# Mutating a minibinder against a bacterial peroxiredoxin

The target was a bacterial thioredoxin-dependent peroxiredoxin, an enzyme that reduces peroxides. The binder was a helical miniprotein of 94 residues.

Target sequence: MTRLNPGDSAPDFTLVDHTGAPVASRDWRGRKTLLYFYPEDDTPGCTTEACGFNEELASLLSLGIHVVGVSPDSPDRHVSFRTKYGLDFTLLSDPDRSVMTAYGAYGEKMMYGKKVHGVIRSTFLIDEAGRVERAWYNVRATGHVARVMRELSA

Starting binder: GSKDLNKLNKYLDQLAAVMAKDDPDFEKRDEIERKMIRILRRNPSEEMKSLVYRIFRLGHQIYDAEDDYELKDRLDREAYVAVERFLEIVRESQ

Co-folded model of the target and the binder:
């Protein structure tokens, strides 16, 4: 499994957002982006994480940081998820998990000493030049947003 | 016997699958662990009992470690070693 380290160039990609419009990560130059990968819309953990980031949107924007979430879910599922919980940030669809894989957010992980394969909940702070400034790999949804906010204030 | 060891291995696979989910069903985890404990009472070797209890402890410690990734990585390696030995015993019983 290939993890990204601070200083690495963040892999470029284009995915469709919840409206079906293309979003190219190369267009994020000049701004910081908090990009996070999660397994599935409208599960308890993914909802906790999304609502947590949503509650912090004003704080993150005051730091010059925009939030983008990525999961394998379709644009229609992203619309339903955003509507149900009042989410005000972009969700992108990665149905073949190619972008998750490029970021090391999809692949083999260990559970009870056994190898399993799946989405690895991860968050990246990407700087204005498109380089990884911070990376949080293999996190649990509970407490994650608070940890990110604390570390960004340090 | 070998039937009991095969059942332990099947339950271990189920346990891993349950805990691999983003929002694990802890009631199901506990139920599977209780089923494995009942098998252990039926005469598996002391080594197999020790391995299974160690695997349970490591699985719980990994979950409880939260964001301590260095600890989680170390515990994952220990669990992998324990499971490799567990699987050797299962194979030898065939």
């Amino acid at each position: 499994m290939t993890r990204l380290n601070p200083g690495d160039s963040a892999p470029d990609f284009t995915l469709v957002d919840h409206t079906g419009a293309p979003v190219a990560s190369r267009d994020w130059r000049g701004r910081k982006t908090l990009l996070y990968f999660y397994p599935e819309d409208d599960t308890p953990g993914c909802t906790t994480e999304a609502c947590g980031f949503n509650e912090e949107l004003a704080s993150l924007l005051s730091l010059g940081i925009h939030v983008v979430g990525v999961s394998p879910d379709s644009p229609d599922r992203h619309v339903s998820f955003r509507t149900k919980y009042g989410l005000d940030f972009t969700l992108l669809s990665d149905p073949d998990r190619s972008v998750m894989t490029a970021y090391g957010a999809y692949g083999e992980k260990m559970m009870y000493g056994k190898k399993v394969h799946g989405v690895i909940r991860s968050t990246f702070l990407i700087d204005e030049a498109g380089r990884v400034e911070r990376a949080w790999y293999n996190v649990r949804a509970t407490g994650h947003v608070a940890r990110v906010m604390r570390e960004l204030s340090a | 016997g070998s039937k009991d060891l095969n059942k332990l291995n099947k339950y271990l696979d189920q346990l891993a699958a349950v805990m691999a989910k983003d929002d694990p069903d802890f009631e199901k985890r506990d139920e599977i662990e209780r089923k494995m404990i009942r098998i252990l009472r039926r005469n598996p070797s002391e080594e197999m009992k020790s391995l299974v209890y160690r695997i349970f402890r490591l699985g719980h410690q990994i979950y409880d470690a939260e964001d301590d990734y260095e600890l989680k990585d170390r515990l994952d390696r220990e669990a992998y070693v324990a499971v490799e030995r567990f699987l050797e015993i299962v194979r030898e019983s065939q």

The site included a strand-and-loop segment of the target from Lys109 to Val116, a patch around Pro44 and Gly45, and a stretch from Trp136 to Arg147. It offered exposed methionines and tyrosines among positively charged side chains.

Every structure and binding outcome here is a prediction, with no experiment behind it. Each mutant was made from the best design so far and compared with it.

## M19K/A79S

Once M19K/A79S was made, the binder was predicted to grip the target far more loosely than the starting design, and it was not kept. Binder Met19 had rested against target Met111 and Tyr112, while binder Ala79 grazed target Gly113. The mutant could not be placed reliably, so its contacts were unknown. A charged lysine plausibly suited that hydrophobic surface poorly, although the serine may have contributed.

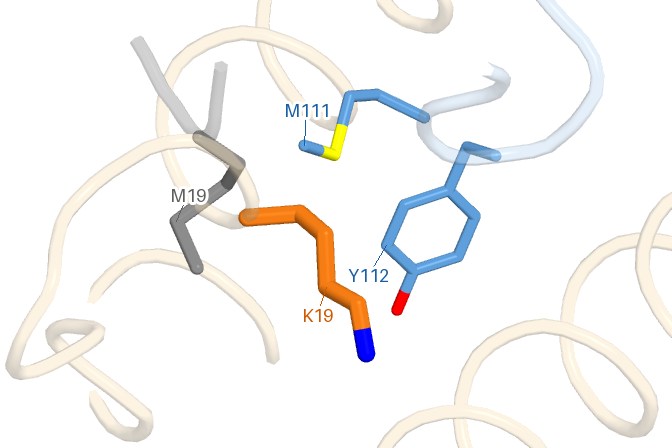
M19K beside target Met111 and Tyr112, with the old side chain gray, the new one orange and target residues blue. Throughout, dashed lines are the polar contacts of just the one model drawn; the discussion ignores those that don't recur across predictions.

## V90I

With V90I, predicted affinity climbed, and the mutant became the best design so far. Neither valine nor isoleucine at this position in binder helix 4 touched the target consistently. Elsewhere, binder Asp67 gained a backbone hydrogen bond to target Arg147. The extra carbon may have improved the binder's own packing, but the contacts offered no direct explanation.

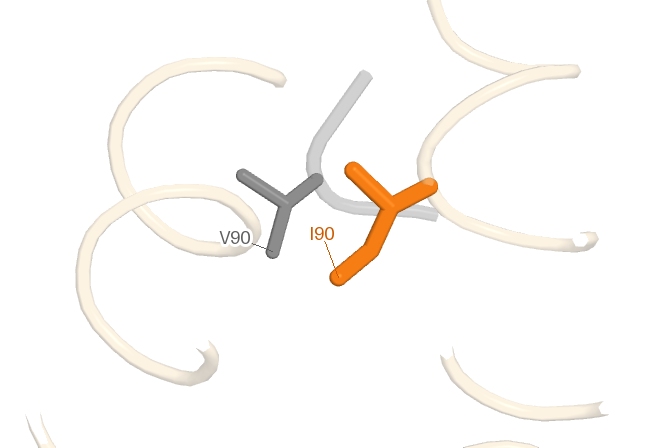
V90I, with no target residue close enough to draw.

## F56M/G59A/I62V/Y80A

F56M/G59A/I62V/Y80A strengthened predicted binding, and all four mutations were carried forward. Binder Ala59 packed against target Tyr112, which the glycine had only brushed, and binder Glu33 also settled against that ring. Binder Ala80 only skimmed target Met110 and Gly113, giving up the tyrosine's packing on Met110. Binder position 56 stayed at the fringe of Tyr112, position 62 stayed off the target, and Asp67 lost its new hydrogen bond. A snugger pocket for Tyr112 was a reasonable interpretation, but no single mutation could be credited.

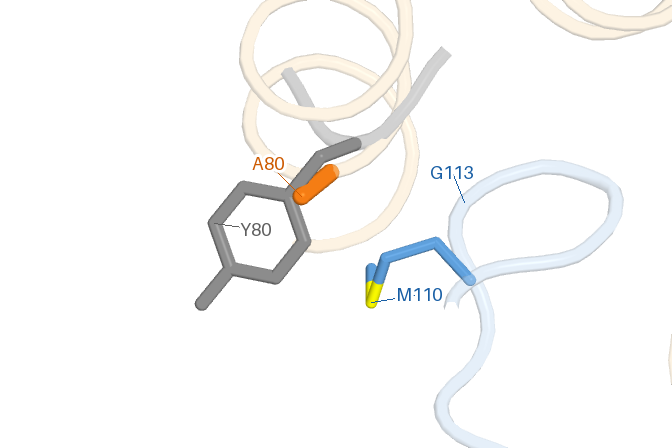
Y80A beside target Met110 and Gly113.

## L12I/A20V/A59L/A80G

Introducing L12I/A20V/A59L/A80G sharply lowered predicted affinity, and the mutant was dropped. No dependable model of the complex emerged. Binder Leu12 had lain against target Tyr112 and Lys114, Ala20 against target Val116, and Ala59 against Tyr112. Larger or differently branched side chains may have crowded these contacts, while glycine at binder position 80 could have loosened helix 4.

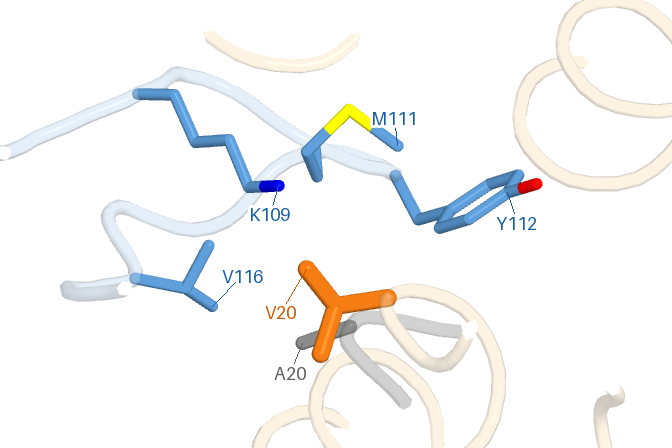
A20V near target Lys109, Met111, Tyr112 and Val116.

## R41K/S93N

Following R41K/S93N, the binder was expected to bind about as tightly as the best design so far, which stayed in place. Both substitutions were conservative, and neither position made lasting contact with the target before or after. Binder Tyr69 picked up packing against target Arg3 without evident benefit.

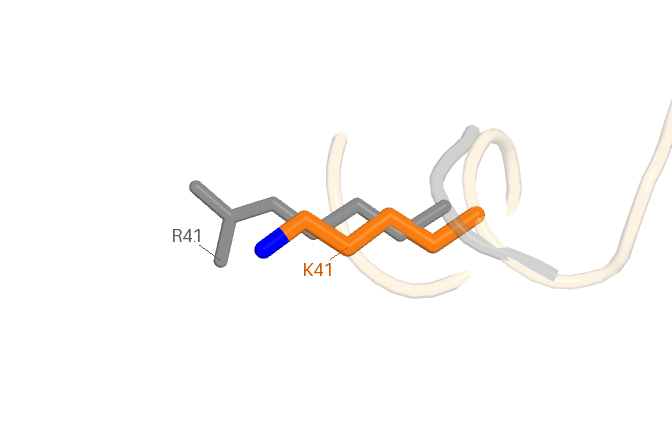
R41K, with no target residue near enough to show.

## A16M

Modelling A16M suggested poorer binding, so the alanine stayed. In binder helix 1, Met16 kept the alanine's contacts with target Met111 and Lys114 and reached target Val116 as well. However, binder Ala20 lost Val116, Asp23 lost its hydrogen bond to the backbone of target Gly45, and Glu33 stopped packing on target Tyr112. The longer side chain apparently gained its reach at its neighbours' expense.

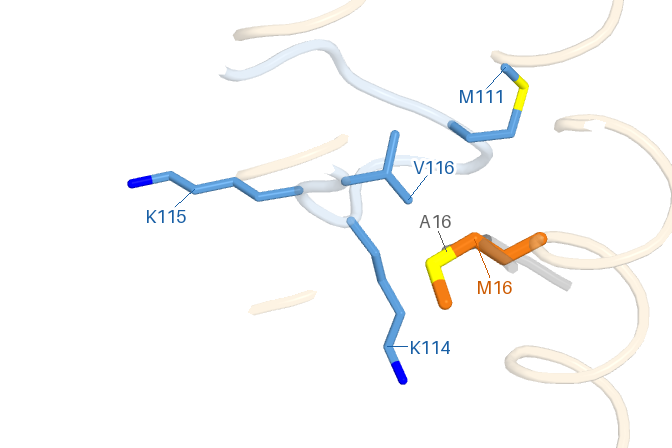
A16M among target Met111, Lys114, Lys115 and Val116.

## A20I/Y69L/D73G/A80P

Once A20I/Y69L/D73G/A80P was made, the predicted grip became much looser, and the mutant was discarded. Binder Ile20 extended its packing from target Val116 to Lys109 and Met111, and Pro80 met target Met110. But binder Leu69 scarcely reached target Tyr137, where the tyrosine had packed, and Gly73 forfeited a salt bridge to target Arg3. Glycine and proline both tend to destabilize helices, so helix 4 may also have suffered.

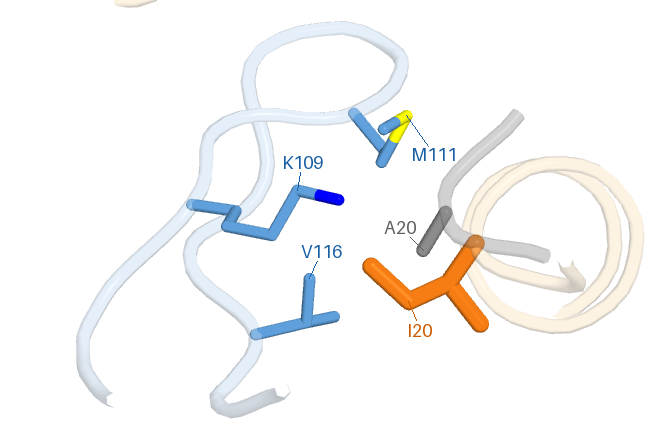
A20I beside target Lys109, Met111 and Val116.

## D76N

With D76N, computed affinity slipped, and the aspartate was retained. Both side chains packed against target Met110 from binder helix 4. Farther away, binder Glu33 stopped packing on target Tyr112, and Glu66 lost a salt bridge to target Arg147. Removing a negative charge may have weakened attraction to this basic site, though the local contact did not explain the decline.

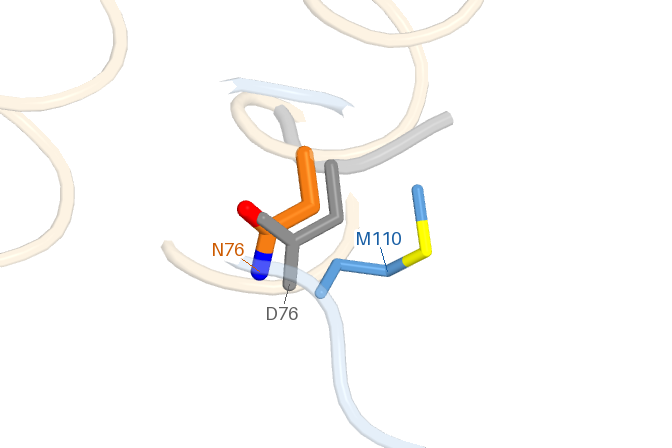
D76N beside target Met110.

## R29K

R29K left predicted binding essentially unchanged and was not adopted. In binder helix 2, the arginine had packed against target Tyr112, whereas the lysine only grazed it. The salt bridge from binder Glu66 to target Arg147 vanished here too, suggesting that neither contact was essential.

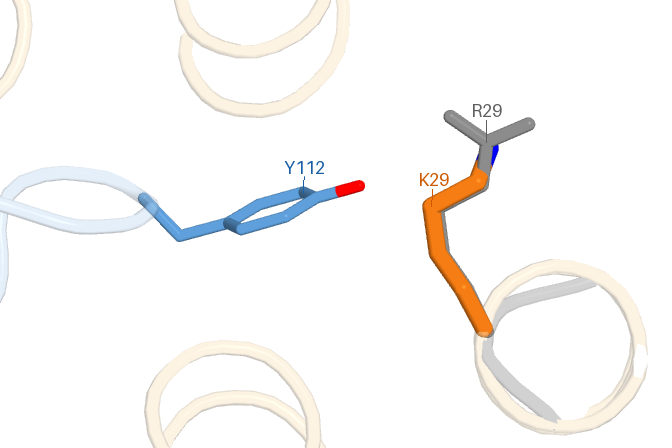
R29K beside target Tyr112.

## L5G/Y63E

Introducing L5G/Y63E raised predicted affinity, making this the best design so far. Binder Tyr63, in helix 3, had packed against and hydrogen-bonded to target Arg140; the glutamate formed a salt bridge with it instead. Binder Glu66 gave up its own bridge to Arg140, while Met19 and Lys21 gained backbone hydrogen bonds to that arginine, and Met19 packed on target Met111.

The acid plausibly held Arg140 where these partners could reach it. Binder position 5 had no steady contact either way, but the two mutations were never separated.

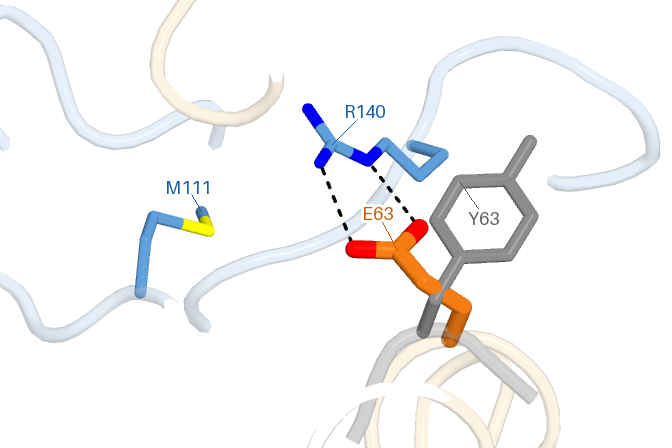
Y63E near target Met111 and Arg140.

## L15F/E66D

Following L15F/E66D, the binder was predicted to bind far less tightly, and the pair was rejected. The binder shifted on the target. Its Phe15 still packed against target Tyr112, but Leu12 no longer did, and the backbone hydrogen bonds to target Arg140 disappeared. Binder Asp66, shorter than glutamate, lost target Arg147 and barely reached Thr142. Extra bulk beside Tyr112, the shortened acid, or both could have caused the movement.

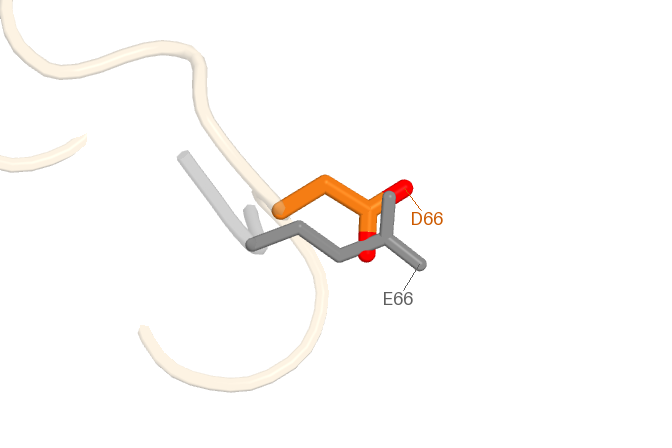
E66D, with the old binder laid onto the new pose and no target residue close enough to draw.

## M56V/E63N

Modelling M56V/E63N pointed to poorer binding, and the mutant was set aside. Binder Val56, like the methionine, only brushed target Tyr112. The shorter, neutral Asn63 could not form a salt bridge with target Arg140, and binder Met19 and Lys21 lost their backbone bonds to it. This fitted the idea that Glu63 positioned the arginine, although the valine could have played a part.

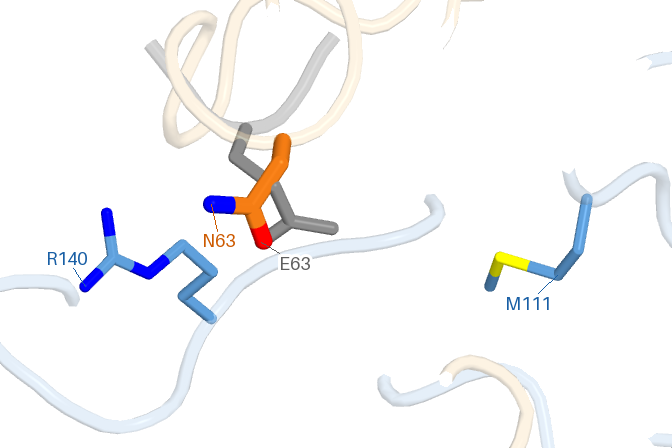
E63N near target Met111 and Arg140.

## L12I/L15F/E63Q/D76S

Once L12I/L15F/E63Q/D76S was made, the binder was expected to hold the target far more loosely, and none of these mutations was kept. Its placement was too uncertain to assign contacts. The mutations reshaped two binder leucines that had packed on target Tyr112 and neutralized the acids facing target Arg140 and Met110. Disturbed packing and lost charge were both plausible causes.

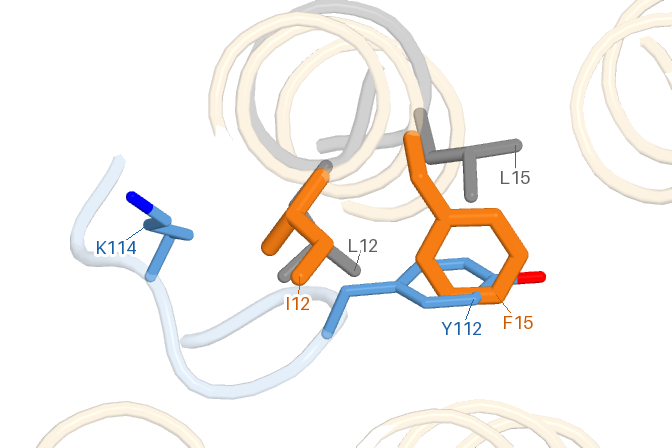
L12I and L15F near target Tyr112 and Lys114, with the mutant laid onto the earlier design's pose.

## P44V/R54K/E66G/D76S

With P44V/R54K/E66G/D76S, predicted affinity fell, and the best design so far stood. Binder positions 44 and 54 stayed clear of the target. Binder Gly66 had no side chain to lay against target Arg147, and neighbouring Asp67 lost contact with target Trp136. Binder Ser76 still touched target Met110. As with D76N, that contact survived while charge was lost, so the missing acids may have mattered.

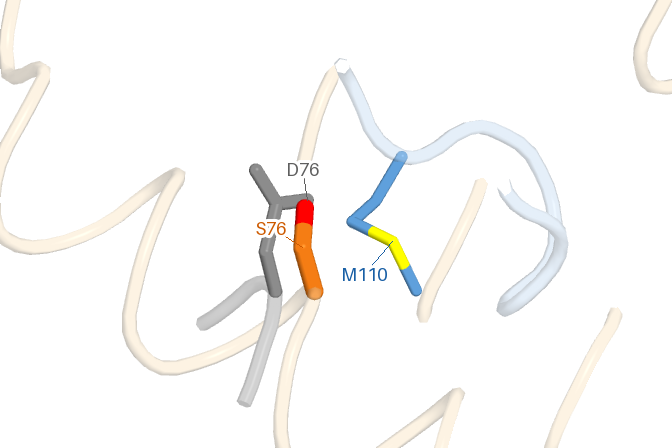
D76S beside target Met110.

## I55E/A79I

I55E/A79I greatly weakened predicted binding and was not carried forward. Binder Ile55 had packed against target Tyr112, but the glutamate hardly touched it. Binder Ile79 pressed on the ring, which alanine had only skimmed, while Arg29 and Glu33 lost their packing against it. Adding charge and bulk probably disrupted the pocket around Tyr112, though their separate effects were unknown.

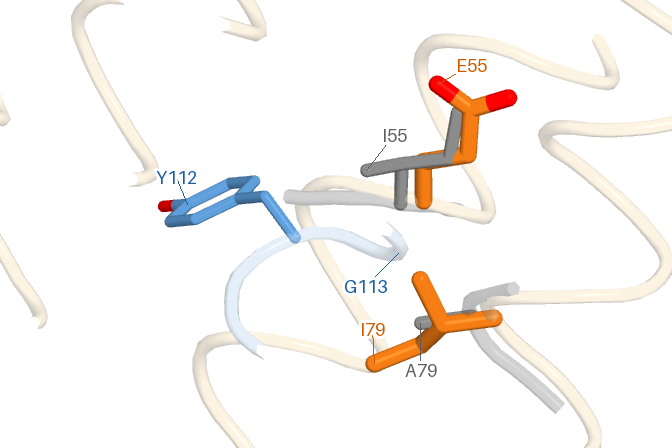
A79I and I55E near target Tyr112 and Gly113.

## A20K/K72R/A80S/V83I

Introducing A20K/K72R/A80S/V83I lowered computed affinity substantially, so the mutant was dropped. Binder Lys20 still touched target Val116 but lost the backbone hydrogen bond to target Lys109. Binder Arg72 kept the bond to the backbone of target Asn138, yet brought its positive charge close to target Arg140, which lost its bonds to binder Met19 and Lys21. Binder positions 80 and 83 kept their contacts. Repulsion was a likely contributor, and new hydrogen bonds from binder Asp22 did not compensate.

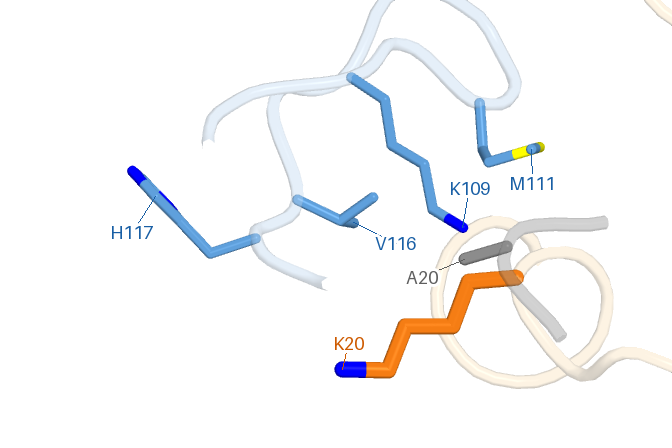
A20K near target Lys109, Met111, Val116 and His117.

## N9S/E33D

Following N9S/E33D, the binder was predicted to bind much less tightly, and the pair was rejected. Binder Asn9 had hydrogen-bonded to target Lys114, and binder Glu33 to target Tyr112; their shorter replacements only grazed those partners. The backbone bonds to target Arg140 went too. Since aspartate preserved the charge, insufficient reach at one or both positions seemed the likelier cause.

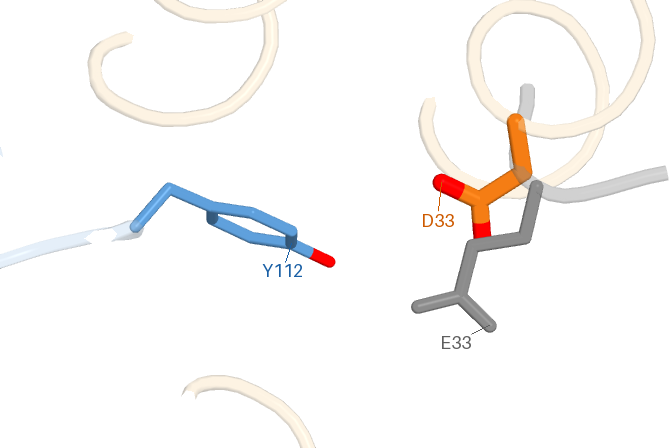
E33D beside target Tyr112.

## What this target wants from a binder

The best design overall carried L5G/F56M/G59A/I62V/Y63E/Y80A/V90I. It was predicted to bind far better than the starting design, with a confidently modelled interface.

Final binder: GSKDGNKLNKYLDQLAAVMAKDDPDFEKRDEIERKMIRILRRNPSEEMKSLVYRIMRLAHQVEDAEDDYELKDRLDREAAVAVERFLEIIRESQ

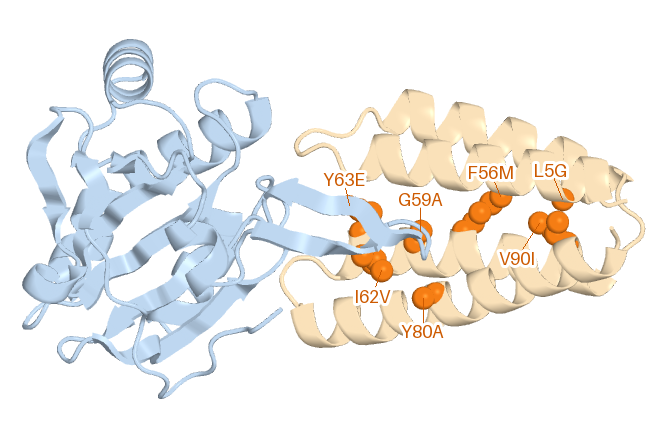
The final complex, with the target pale blue, the binder pale orange and side chains that differ from the start as orange spheres.

The predictions favored a close-fitting, largely hydrophobic pocket for target Tyr112, built from binder Leu12, Leu15, Met19, Ile55 and Ala59, with Glu33 long enough to hydrogen-bond to the tyrosine. They favored small alanines at binder positions 16 and 20, against target Met111, Lys114 and Val116, and alanine also served at 79 and 80.

Around that pocket, the models favored acids facing the target's positive charges: binder Glu63 with target Arg140, Asp13 with Lys114, Asp22 with Arg121, Glu66 and Asp67 with Arg147, and Asp73 with Arg3. Asp13, Asp22 and Asp67 were never mutated, so their roles rested on contacts alone. Binder Asp76 was preferred to asparagine, while Asn9 and Tyr69 supplied contacts to target Lys114 and Tyr137.

The predictions argued against extra bulk or new charge in the Tyr112 pocket, larger residues at binder positions 16 and 20, added positive charge near target Arg140, and shortened or neutralized interface acids. Apart from A16M and D76N, these warnings came from combined mutations, so they applied less certainly to any one position.